Scientist: The target is the conjugal transfer protein TrbH from Legionellaceae, or possibly one domain of it, and the binder is a nanobody.

Target sequence: MKKLSVLLLVILLSSCTSMQYGNFTVASQSKDIYLAKDATSQLIRIYPPAQNTFYISQKVNDGFGINLIHEMRNKGYGVIENIQPRQKANFFYIVDEIKSGYHYRVSLYIGSQTLSRIYVKTKENIAPTSPWSHKE

Starting nanobody: QVQLVESGGGLVQAGGSLRLSCAASGFTISGYFAAWYRQAPGKEREWVAAISSSGSQTKYADSVKGRFTISRDNAKNTVYLQMNSLKPEDTAVYYCYVHSDRSYWGQGTQVTVSA

Here is the predicted structure of the unmutated complex.
């Protein structure tokens, strides 16, 4: 228990202090909305909204993040933005371009857990290429 | 054994340049975003720059925009930070960060900028 608590503290501190920006993609309203809705659907499968509040220290000024928070609040999650001190933060997101303009990865970091999914973008559509991965 | 090892730090005069390298071993970085952070004495660790896994998108903290350039060479499994027009305020330990299946941090490299 004590060793696990020390390990969790180290992991949480590293996670909480590590990210100011989380979106490396070119803005696209349809992409951002689609990804945000899909991420929220997966959150609901794992974290009951009435029982979970997420604390975000990450600066949220991108289309994915704005839509994600909107969707999460609509589903009944408590979402607290601009948390200080950052040690209390328990939620981060990253949207990465794995292959420029073609492959994207959404990653959600919730405490020590990671949810991620890869998507492919065609001319007018975006679709997942994999199930959601869940790493504890 | 997975490792990130930073190099290229040192003592430099204000206005000078340094290039930091972060070599990954035990895993391939090409599928993951990378970032540089720094921590000055008595300060919280702060984000400096980030680069997408493909290298096509870069982001910078306001304090370093126009002076620092993040890049990557996926064939060499390495991330770089070119630091130009260095200021005493840039003095810090610089850390490489890559998140794959988990978060990996390097040991840090000291950069000291004298007036």
């Amino acid at each position: 228990m004590k060793k696990l608590s020390v390990l969790l503290l180290v992991i949480l501190l590293s996670s909480c202090t590590s990210m100011q920006y989380g979106n490396f993609t070119v803005a696209s309203q349809s992409k951002d909305i689609y990804l945000a809705k899909d991420a929220t659907s997966q959150l609901i499968r794992i974290y009951p909204p009435a029982q979970n509040t997420f604390y975000i220290s990450q600066k949220v000024n991108d289309g994915f993040g704005i839509n994600l928070i909107h969707e999460m609040r609509n589903k009944g999650y408590g979402v607290i933005e601009n948390i200080q001190p950052r040690q209390k933060a328990n939620f981060f997101y990253i949207v990465d371009e794995i292959k420029s303009g073609y492959h994207y990865r959404v990653s959600l970091y919730i405490g020590s857990q990671t949810l991620s999914r890869i998507y492919v973008k065609t001319k007018e559509n975006i679709a997942p290429t994999s199930p959601w991965s869940h790493k504890e | 054994q997975v490792q990130l090892v930073e190099s290229g730090g040192g003592l430099v005069q204000a206005g000078g340049s340094l290039r930091l390298s972060c070599a990954a071993s035990g895993f391939t970085i090409s599928g993951y975003f990378a970032a540089w952070y720094r921590q000055a004495p008595g300060k919280e660790r702060e984000w400096v720059a980030a680069i997408s896994s493909s290298g096509s998108q870069t982001k910078y903290a306001d304090s370093v925009k126009g002076r620092f350039t993040i890049s990557r060479d996926n064939a060499k499994n390495t991330v770089y930070l070119q630091m130009n027009s260095l200021k005493p305020e840039d003095t810090a330990v610089y850390y490489c960060y890559v998140h794959s299946d988990r978060s990996y941090w390097g040991q840090g490299t000291q950069v000291t900028v004298s007036a």

Where is the site?

Colleague: It spans target strands bearing Phe92, Ile94, Asp96 and Tyr109, and a loop stretch from Thr17 to Thr25. Numbering is sequential along each chain, with no antibody scheme. All structures and binding changes here are computed predictions rather than laboratory measurements.

Scientist: What does the first trial, Ser53→Lys + His99→Tyr, do?

Colleague: Predicted binding is reduced. In the starting binder, Ser53 in CDR2 hydrogen-bonds to target Asp96 and the backbone of Glu97, while His99 in CDR3 lies against target Tyr109 and hydrogen-bonds to it. Larger side chains may crowd these spots, but the variant cannot be placed reliably, and neither swap can be singled out.

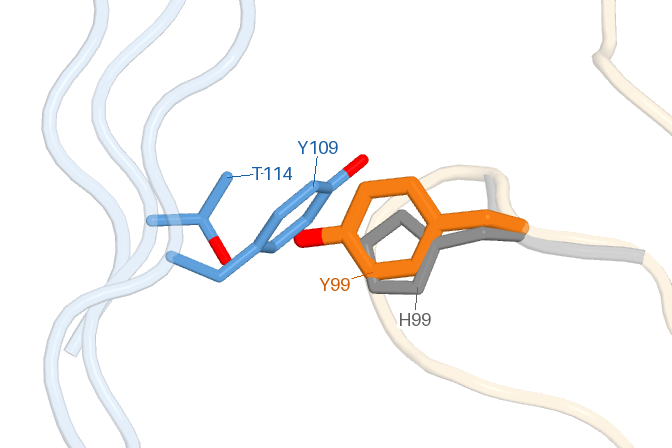
His99→Tyr laid onto the earlier pose, with the old side chain gray, the new one orange, and target Tyr109 and Thr114 blue. The close-ups each come from a single predicted structure, whose polar contacts are dashed; the text counts only contacts that most of the models share.

Scientist: What about Ser54→Thr?

Colleague: The modelled interaction gets weaker. Ser54 in CDR2 hydrogen-bonds to the backbone of target Glu97 through both its own backbone and its hydroxyl. Threonine keeps a hydroxyl, but branching so near the main chain could disturb that geometry. With no dependable pose for the variant, that remains a guess.

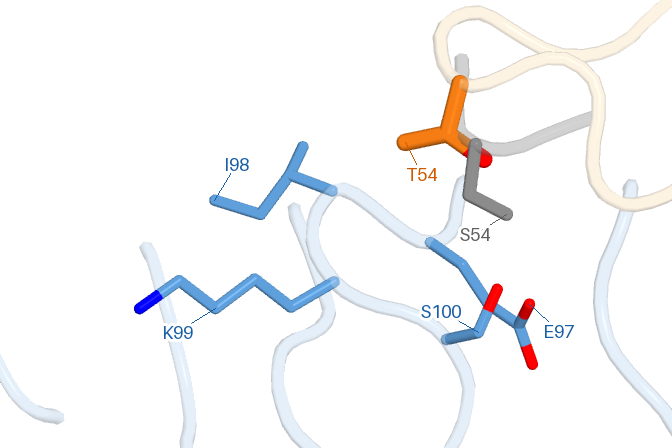
Ser54→Thr beside target Glu97, Ile98, Lys99 and Ser100.

Scientist: And Tyr32→Ser + Phe33→Trp + Ser56→Ala?

Colleague: This reduces predicted binding. In CDR1, Tyr32 only grazes target Asp96 and Arg105, whereas Phe33 rests on target Met19, Phe24 and Ile94. Ser56 in CDR2 hydrogen-bonds to target Glu97. Tryptophan may be too bulky, and alanine has no hydroxyl to offer, but the new contacts are uncertain and the effects cannot be separated.

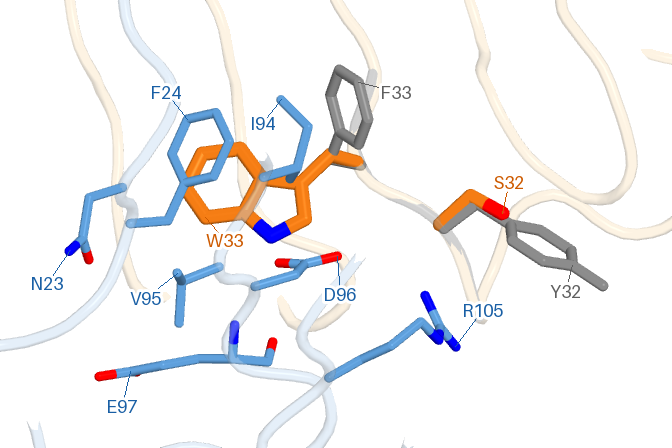
Phe33→Trp + Tyr32→Ser laid onto the earlier pose, near target Phe24, Ile94, Asp96 and Arg105.

Scientist: How does Ala50→Val + Asp101→Ser fare?

Colleague: The modelled interaction weakens, so the starting nanobody is still the working design. Ala50 in CDR2 sits against target Phe24, and Asp101 in CDR3 forms a salt bridge with target Lys135. No trustworthy pose emerges afterwards. Either valine's extra bulk or the missing charge could be responsible.

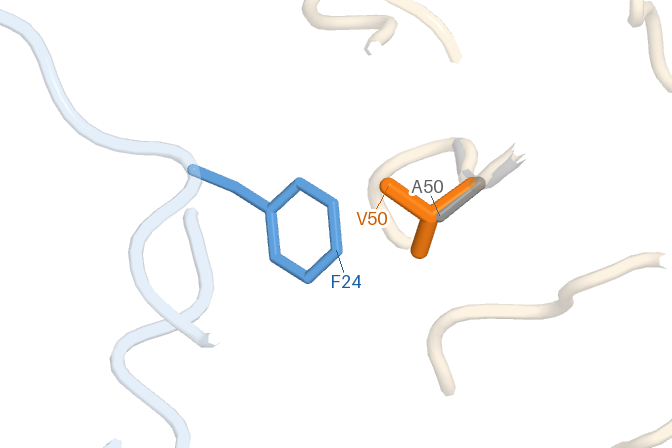
Ala50→Val laid onto the earlier pose, beside target Phe24.

Scientist: What happens with Phe33→Ile + Ser54→Arg + Ser103→Arg?

Colleague: Predicted binding is greatly improved, and all three swaps enter the working design. Ile33 keeps the hydrophobic contacts with target Met19, Phe24 and Ile94, and leans on Asp96 where Phe33 made a backbone hydrogen bond. Arg54 trades serine's hydrogen bonds for contact along target Glu97, Ile98, Lys99 and Ser100. In CDR3, Ser103 had no steady partner, and Arg103 just brushes target Phe92 and Gly111. A more compact residue at 33 and a longer reach at 54 are both plausible causes, though this trial isolates neither.

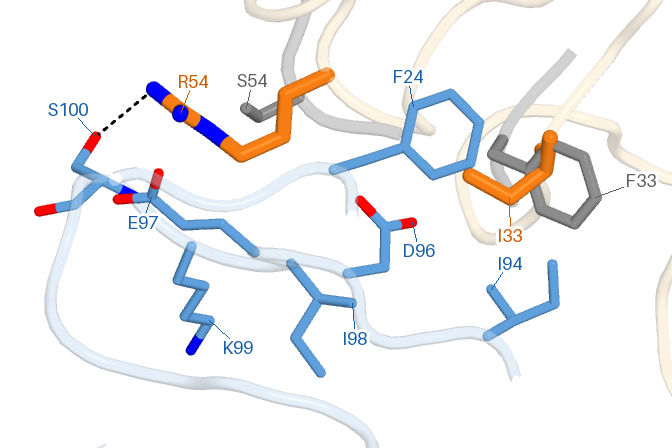
Phe33→Ile + Ser54→Arg with target Phe24, Ile94 and Asp96 through Ser100.

Scientist: What does Tyr97→Val do?

Colleague: The modelled interaction gets stronger, and the swap is kept. By now Tyr97 in CDR3 hardly reaches target Met19, and valine makes only glancing contact with target Tyr21. The pose shifts, however: binder Ala35 and Tyr37 settle against target Tyr21, and binder Glu44 meets target Pro85. Removing the large ring probably lets its neighbours fit the target loop more closely.

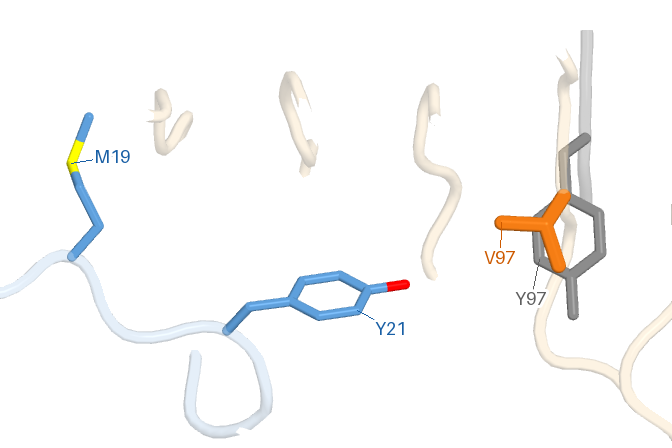
Tyr97→Val near target Met19 and Tyr21.

Scientist: And Ile33→His + Asp101→Pro + Arg103→Phe?

Colleague: Predicted binding is sharply reduced, so the working design stands. In the shifted pose, Ile33 contacts target Tyr21, Phe24, Ile94 and Asp96, of which histidine retains only Phe24 and Ile94. Pro101 keeps a backbone hydrogen bond to target Thr114 and still touches Lys135, but cannot form the salt bridge. Phe103 lies on target Phe92 and Tyr109, as Arg103 has come to do. The contacts gained with Val97 disappear, although binder Ser53 and Arg54 pick up contacts with target Glu97. A polar ring in a hydrophobic patch and the lost charge pair are both suspects.

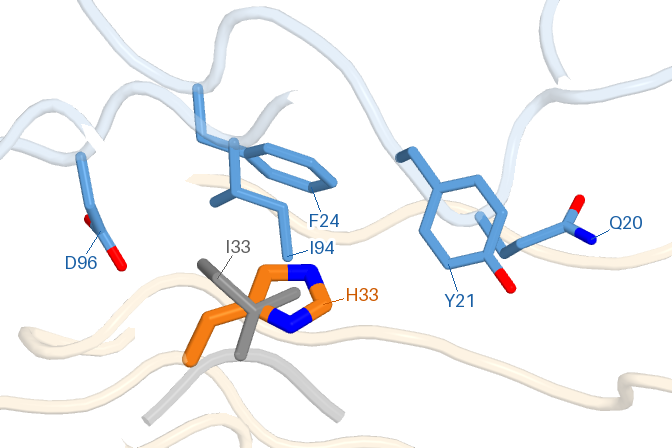
Ile33→His among target Gln20, Tyr21, Phe24, Ile94 and Asp96.

Scientist: What about His99→Met?

Colleague: Predicted binding is essentially unchanged, and histidine stays. His99 hydrogen-bonds to target Tyr21 and nestles among Tyr21, Phe92, Ile94 and Tyr109. Methionine keeps Phe92, Tyr109 and the backbone hydrogen bond to Tyr109. Elsewhere, binder Glu44 gains target Arg86, while binder Arg103 leaves target Phe92. The contacts do not explain why losing Tyr21 and Ile94 costs so little.

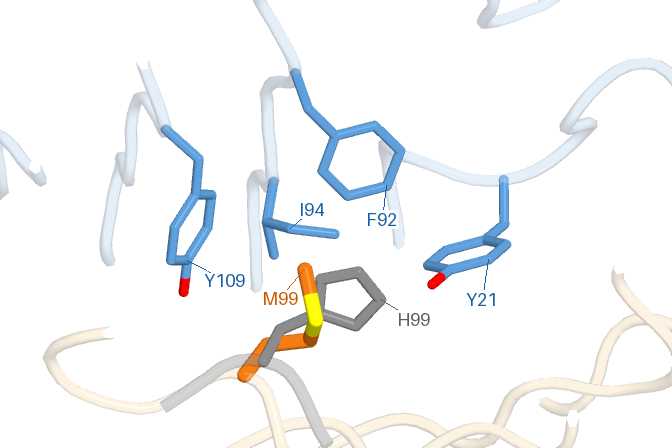
His99→Met with target Tyr21, Phe92, Ile94 and Tyr109.

Scientist: How does Ser100→Gly fare?

Colleague: The modelled interaction stays about the same, so the swap is not adopted. This CDR3 position hydrogen-bonds to target Tyr109 through its backbone, which glycine does too. The serine hydroxyl appears dispensable.

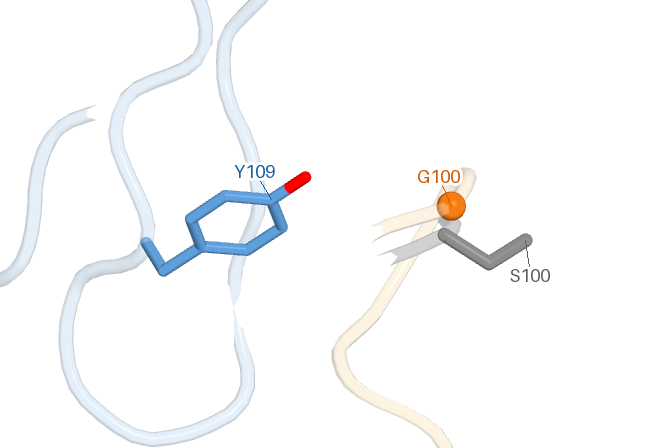
Ser100→Gly beside target Tyr109.

Scientist: And Gly31→Val?

Colleague: It leaves predicted binding about level, and Gly31 remains. Either residue at this CDR1 position makes a backbone hydrogen bond to target Arg105. Binder Tyr37 gains contact with target Met19, while binder Asp101 lies less snugly against target Lys135. There seems to be room for valine, but little for it to grip.

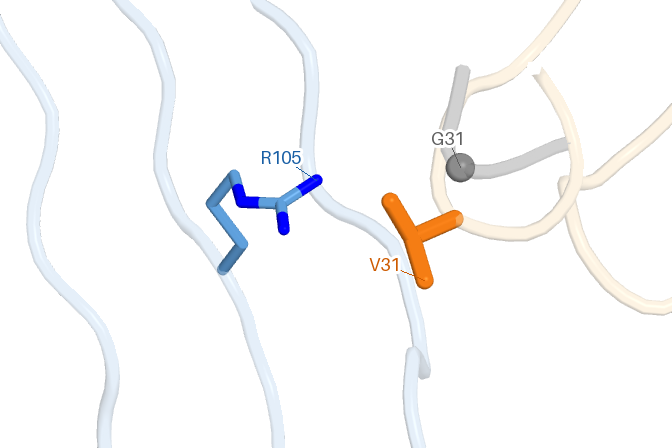
Gly31→Val beside target Arg105.

Scientist: What does Ser100→Met do?

Colleague: Predicted binding is effectively unchanged, and the working design keeps serine. The backbone hydrogen bond to target Tyr109 persists, and the longer side chain finds no new partner. Binder Glu44 and Asp101 lose their close fit against target Pro85 and Lys135 respectively, at no evident cost.

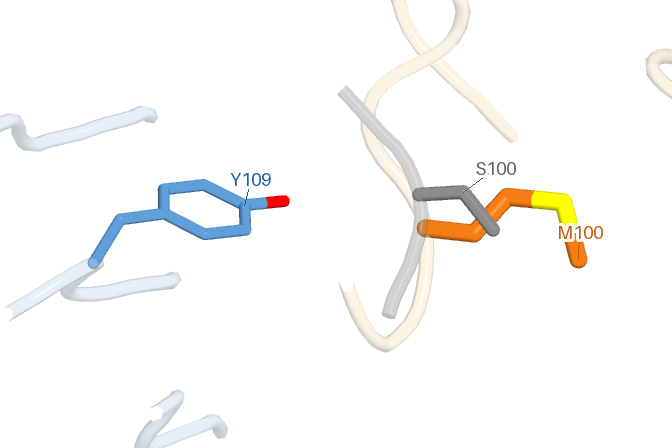
Ser100→Met beside target Tyr109.

Scientist: What happens with Ile33→Val?

Colleague: Predicted binding is improved, and Val33 joins the working design. Valine touches the same target residues as isoleucine: Tyr21, Phe24, Ile94 and Asp96. The contacts alone therefore do not account for the gain. Being one carbon smaller and still hydrophobic, it may fit a tight space more easily, which agrees with the combined trials involving phenylalanine, tryptophan and histidine here.

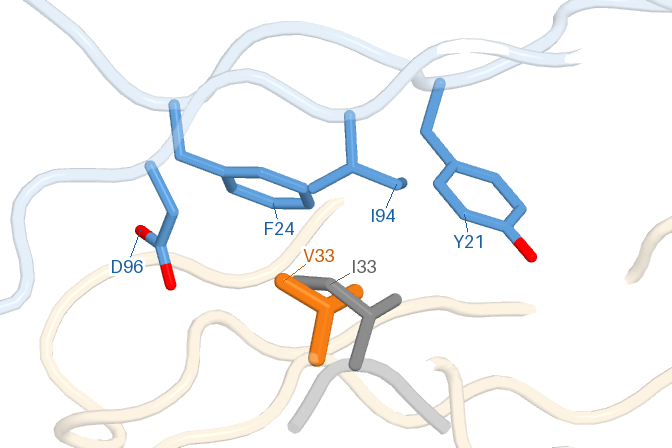
Ile33→Val among target Tyr21, Phe24, Ile94 and Asp96.

Scientist: What about Ser53→Lys by itself?

Colleague: The modelled interaction gets much weaker, so serine stays. Ser53 hydrogen-bonds to target Asp96 through both backbone and side chain, and with lysine the binder has no reliable placement. A positive charge beside an aspartate might look attractive, but lysine is probably too long to replace a short hydrogen bond. This swap may also have contributed to the first trial's result.

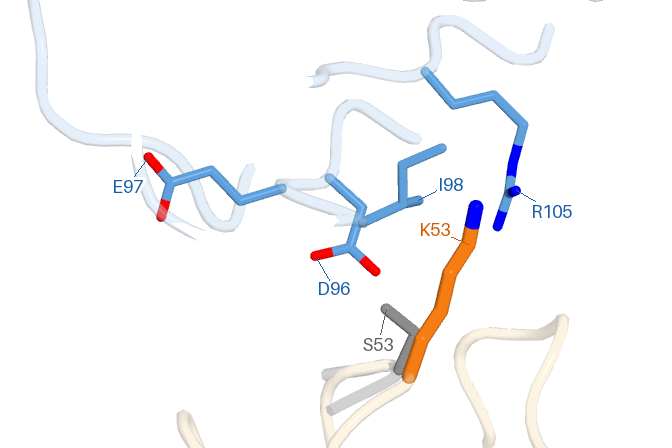
Ser53→Lys laid onto the earlier pose, near target Asp96, Glu97, Ile98 and Arg105.

Scientist: And Ser100→Gly + Arg103→Ser?

Colleague: Together they improve predicted binding, and both are carried forward. Gly100 preserves the backbone hydrogen bond to target Tyr109. Position 103 returns to its original serine, which only skims target Phe92 and Tyr109 where arginine pressed against them. Glycine alone was neutral in an earlier working design, which points to the serine or to the pairing. Less contact is no obvious reason for a gain, though smaller residues might let CDR3 settle with less strain.

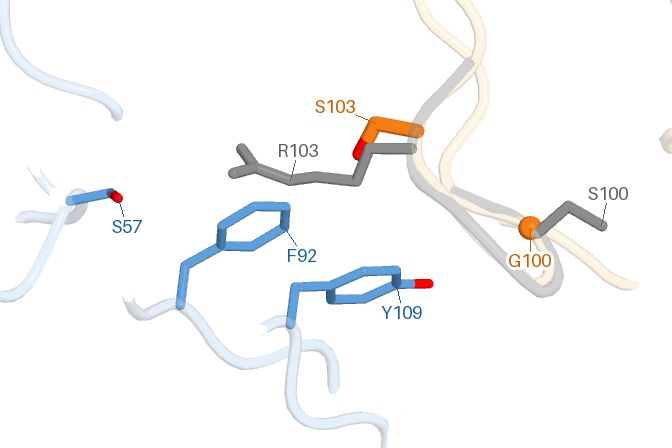
Arg103→Ser + Ser100→Gly with target Ser57, Phe92 and Tyr109.

Scientist: How does Asp101→Ser fare alone?

Colleague: Predicted binding is reduced, and aspartate is retained. Serine keeps the backbone hydrogen bond to target Thr114 but gives up the salt bridge with Lys135. That suggests the charge pair matters, consistent with both earlier trials that removed it.

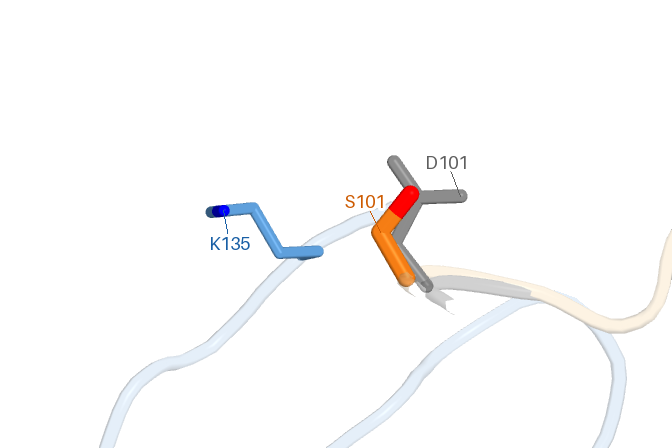
Asp101→Ser beside target Lys135.

Scientist: What does Val97→Arg do?

Colleague: It weakens the modelled interaction, so valine stays. Either residue only grazes target Tyr21, but the surroundings change. Binder Val33 loses target Tyr21, binder Lys59 loses its hydrogen bond to the backbone of target Asn23, and binder His99 loses its backbone hydrogen bond to target Tyr109. Binder Ser53 gains a bond to the backbone of target Glu97. As with tyrosine, a large residue here seems to hinder its neighbours.

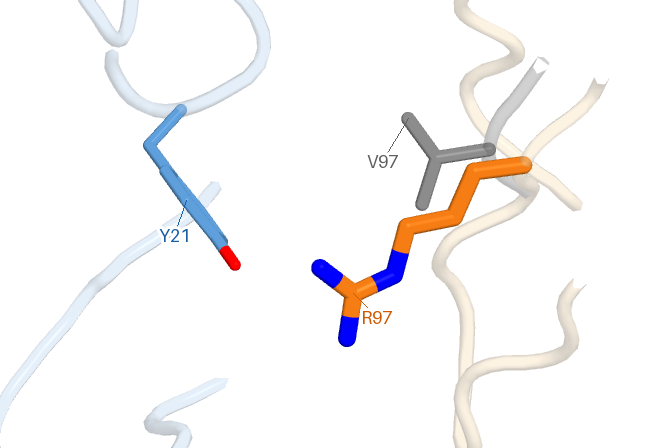
Val97→Arg near target Tyr21.

Scientist: Which design comes out best overall?

Colleague: The one carrying Phe33→Val + Ser54→Arg + Tyr97→Val + Ser100→Gly. Its predicted binding is greatly improved over the start, and its interface is modelled with confidence.

Final nanobody: QVQLVESGGGLVQAGGSLRLSCAASGFTISGYVAAWYRQAPGKEREWVAAISSRGSQTKYADSVKGRFTISRDNAKNTVYLQMNSLKPEDTAVYYCVVHGDRSYWGQGTQVTVSA

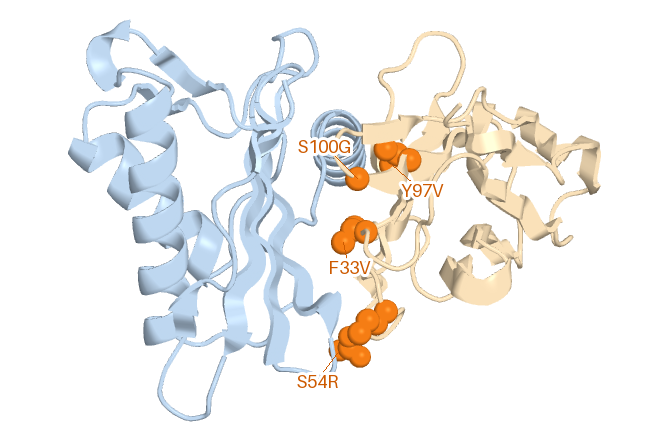
The whole final complex, with the target pale blue, the binder pale orange, and side chains that differ from the start as orange spheres.

Scientist: So what does this target want from a binder?

Colleague: The predictions favor a close fit around target Tyr21, Phe24 and Ile94. That means small hydrophobic residues at binder positions 33 and 97, with Ala35, Tyr37, Trp47 and Ala50 gathered around target Tyr21. They also favor a short hydrogen-bonding serine at 53 for target Asp96, and a negative charge at 101 for target Lys135.

Binder position 99 covers target Phe92 and Tyr109 with either histidine or methionine. Positions 31 and 100 bond through their backbones and tolerate the side chains tried. Arg54 rests on target Ile98, though its own contribution is never isolated.

The swaps to avoid, on these predictions, are lysine at 53, threonine at 54, bulk at 97 and loss of the charge at 101. Rings at 33 also look unfavorable, although that evidence comes only from combined swaps.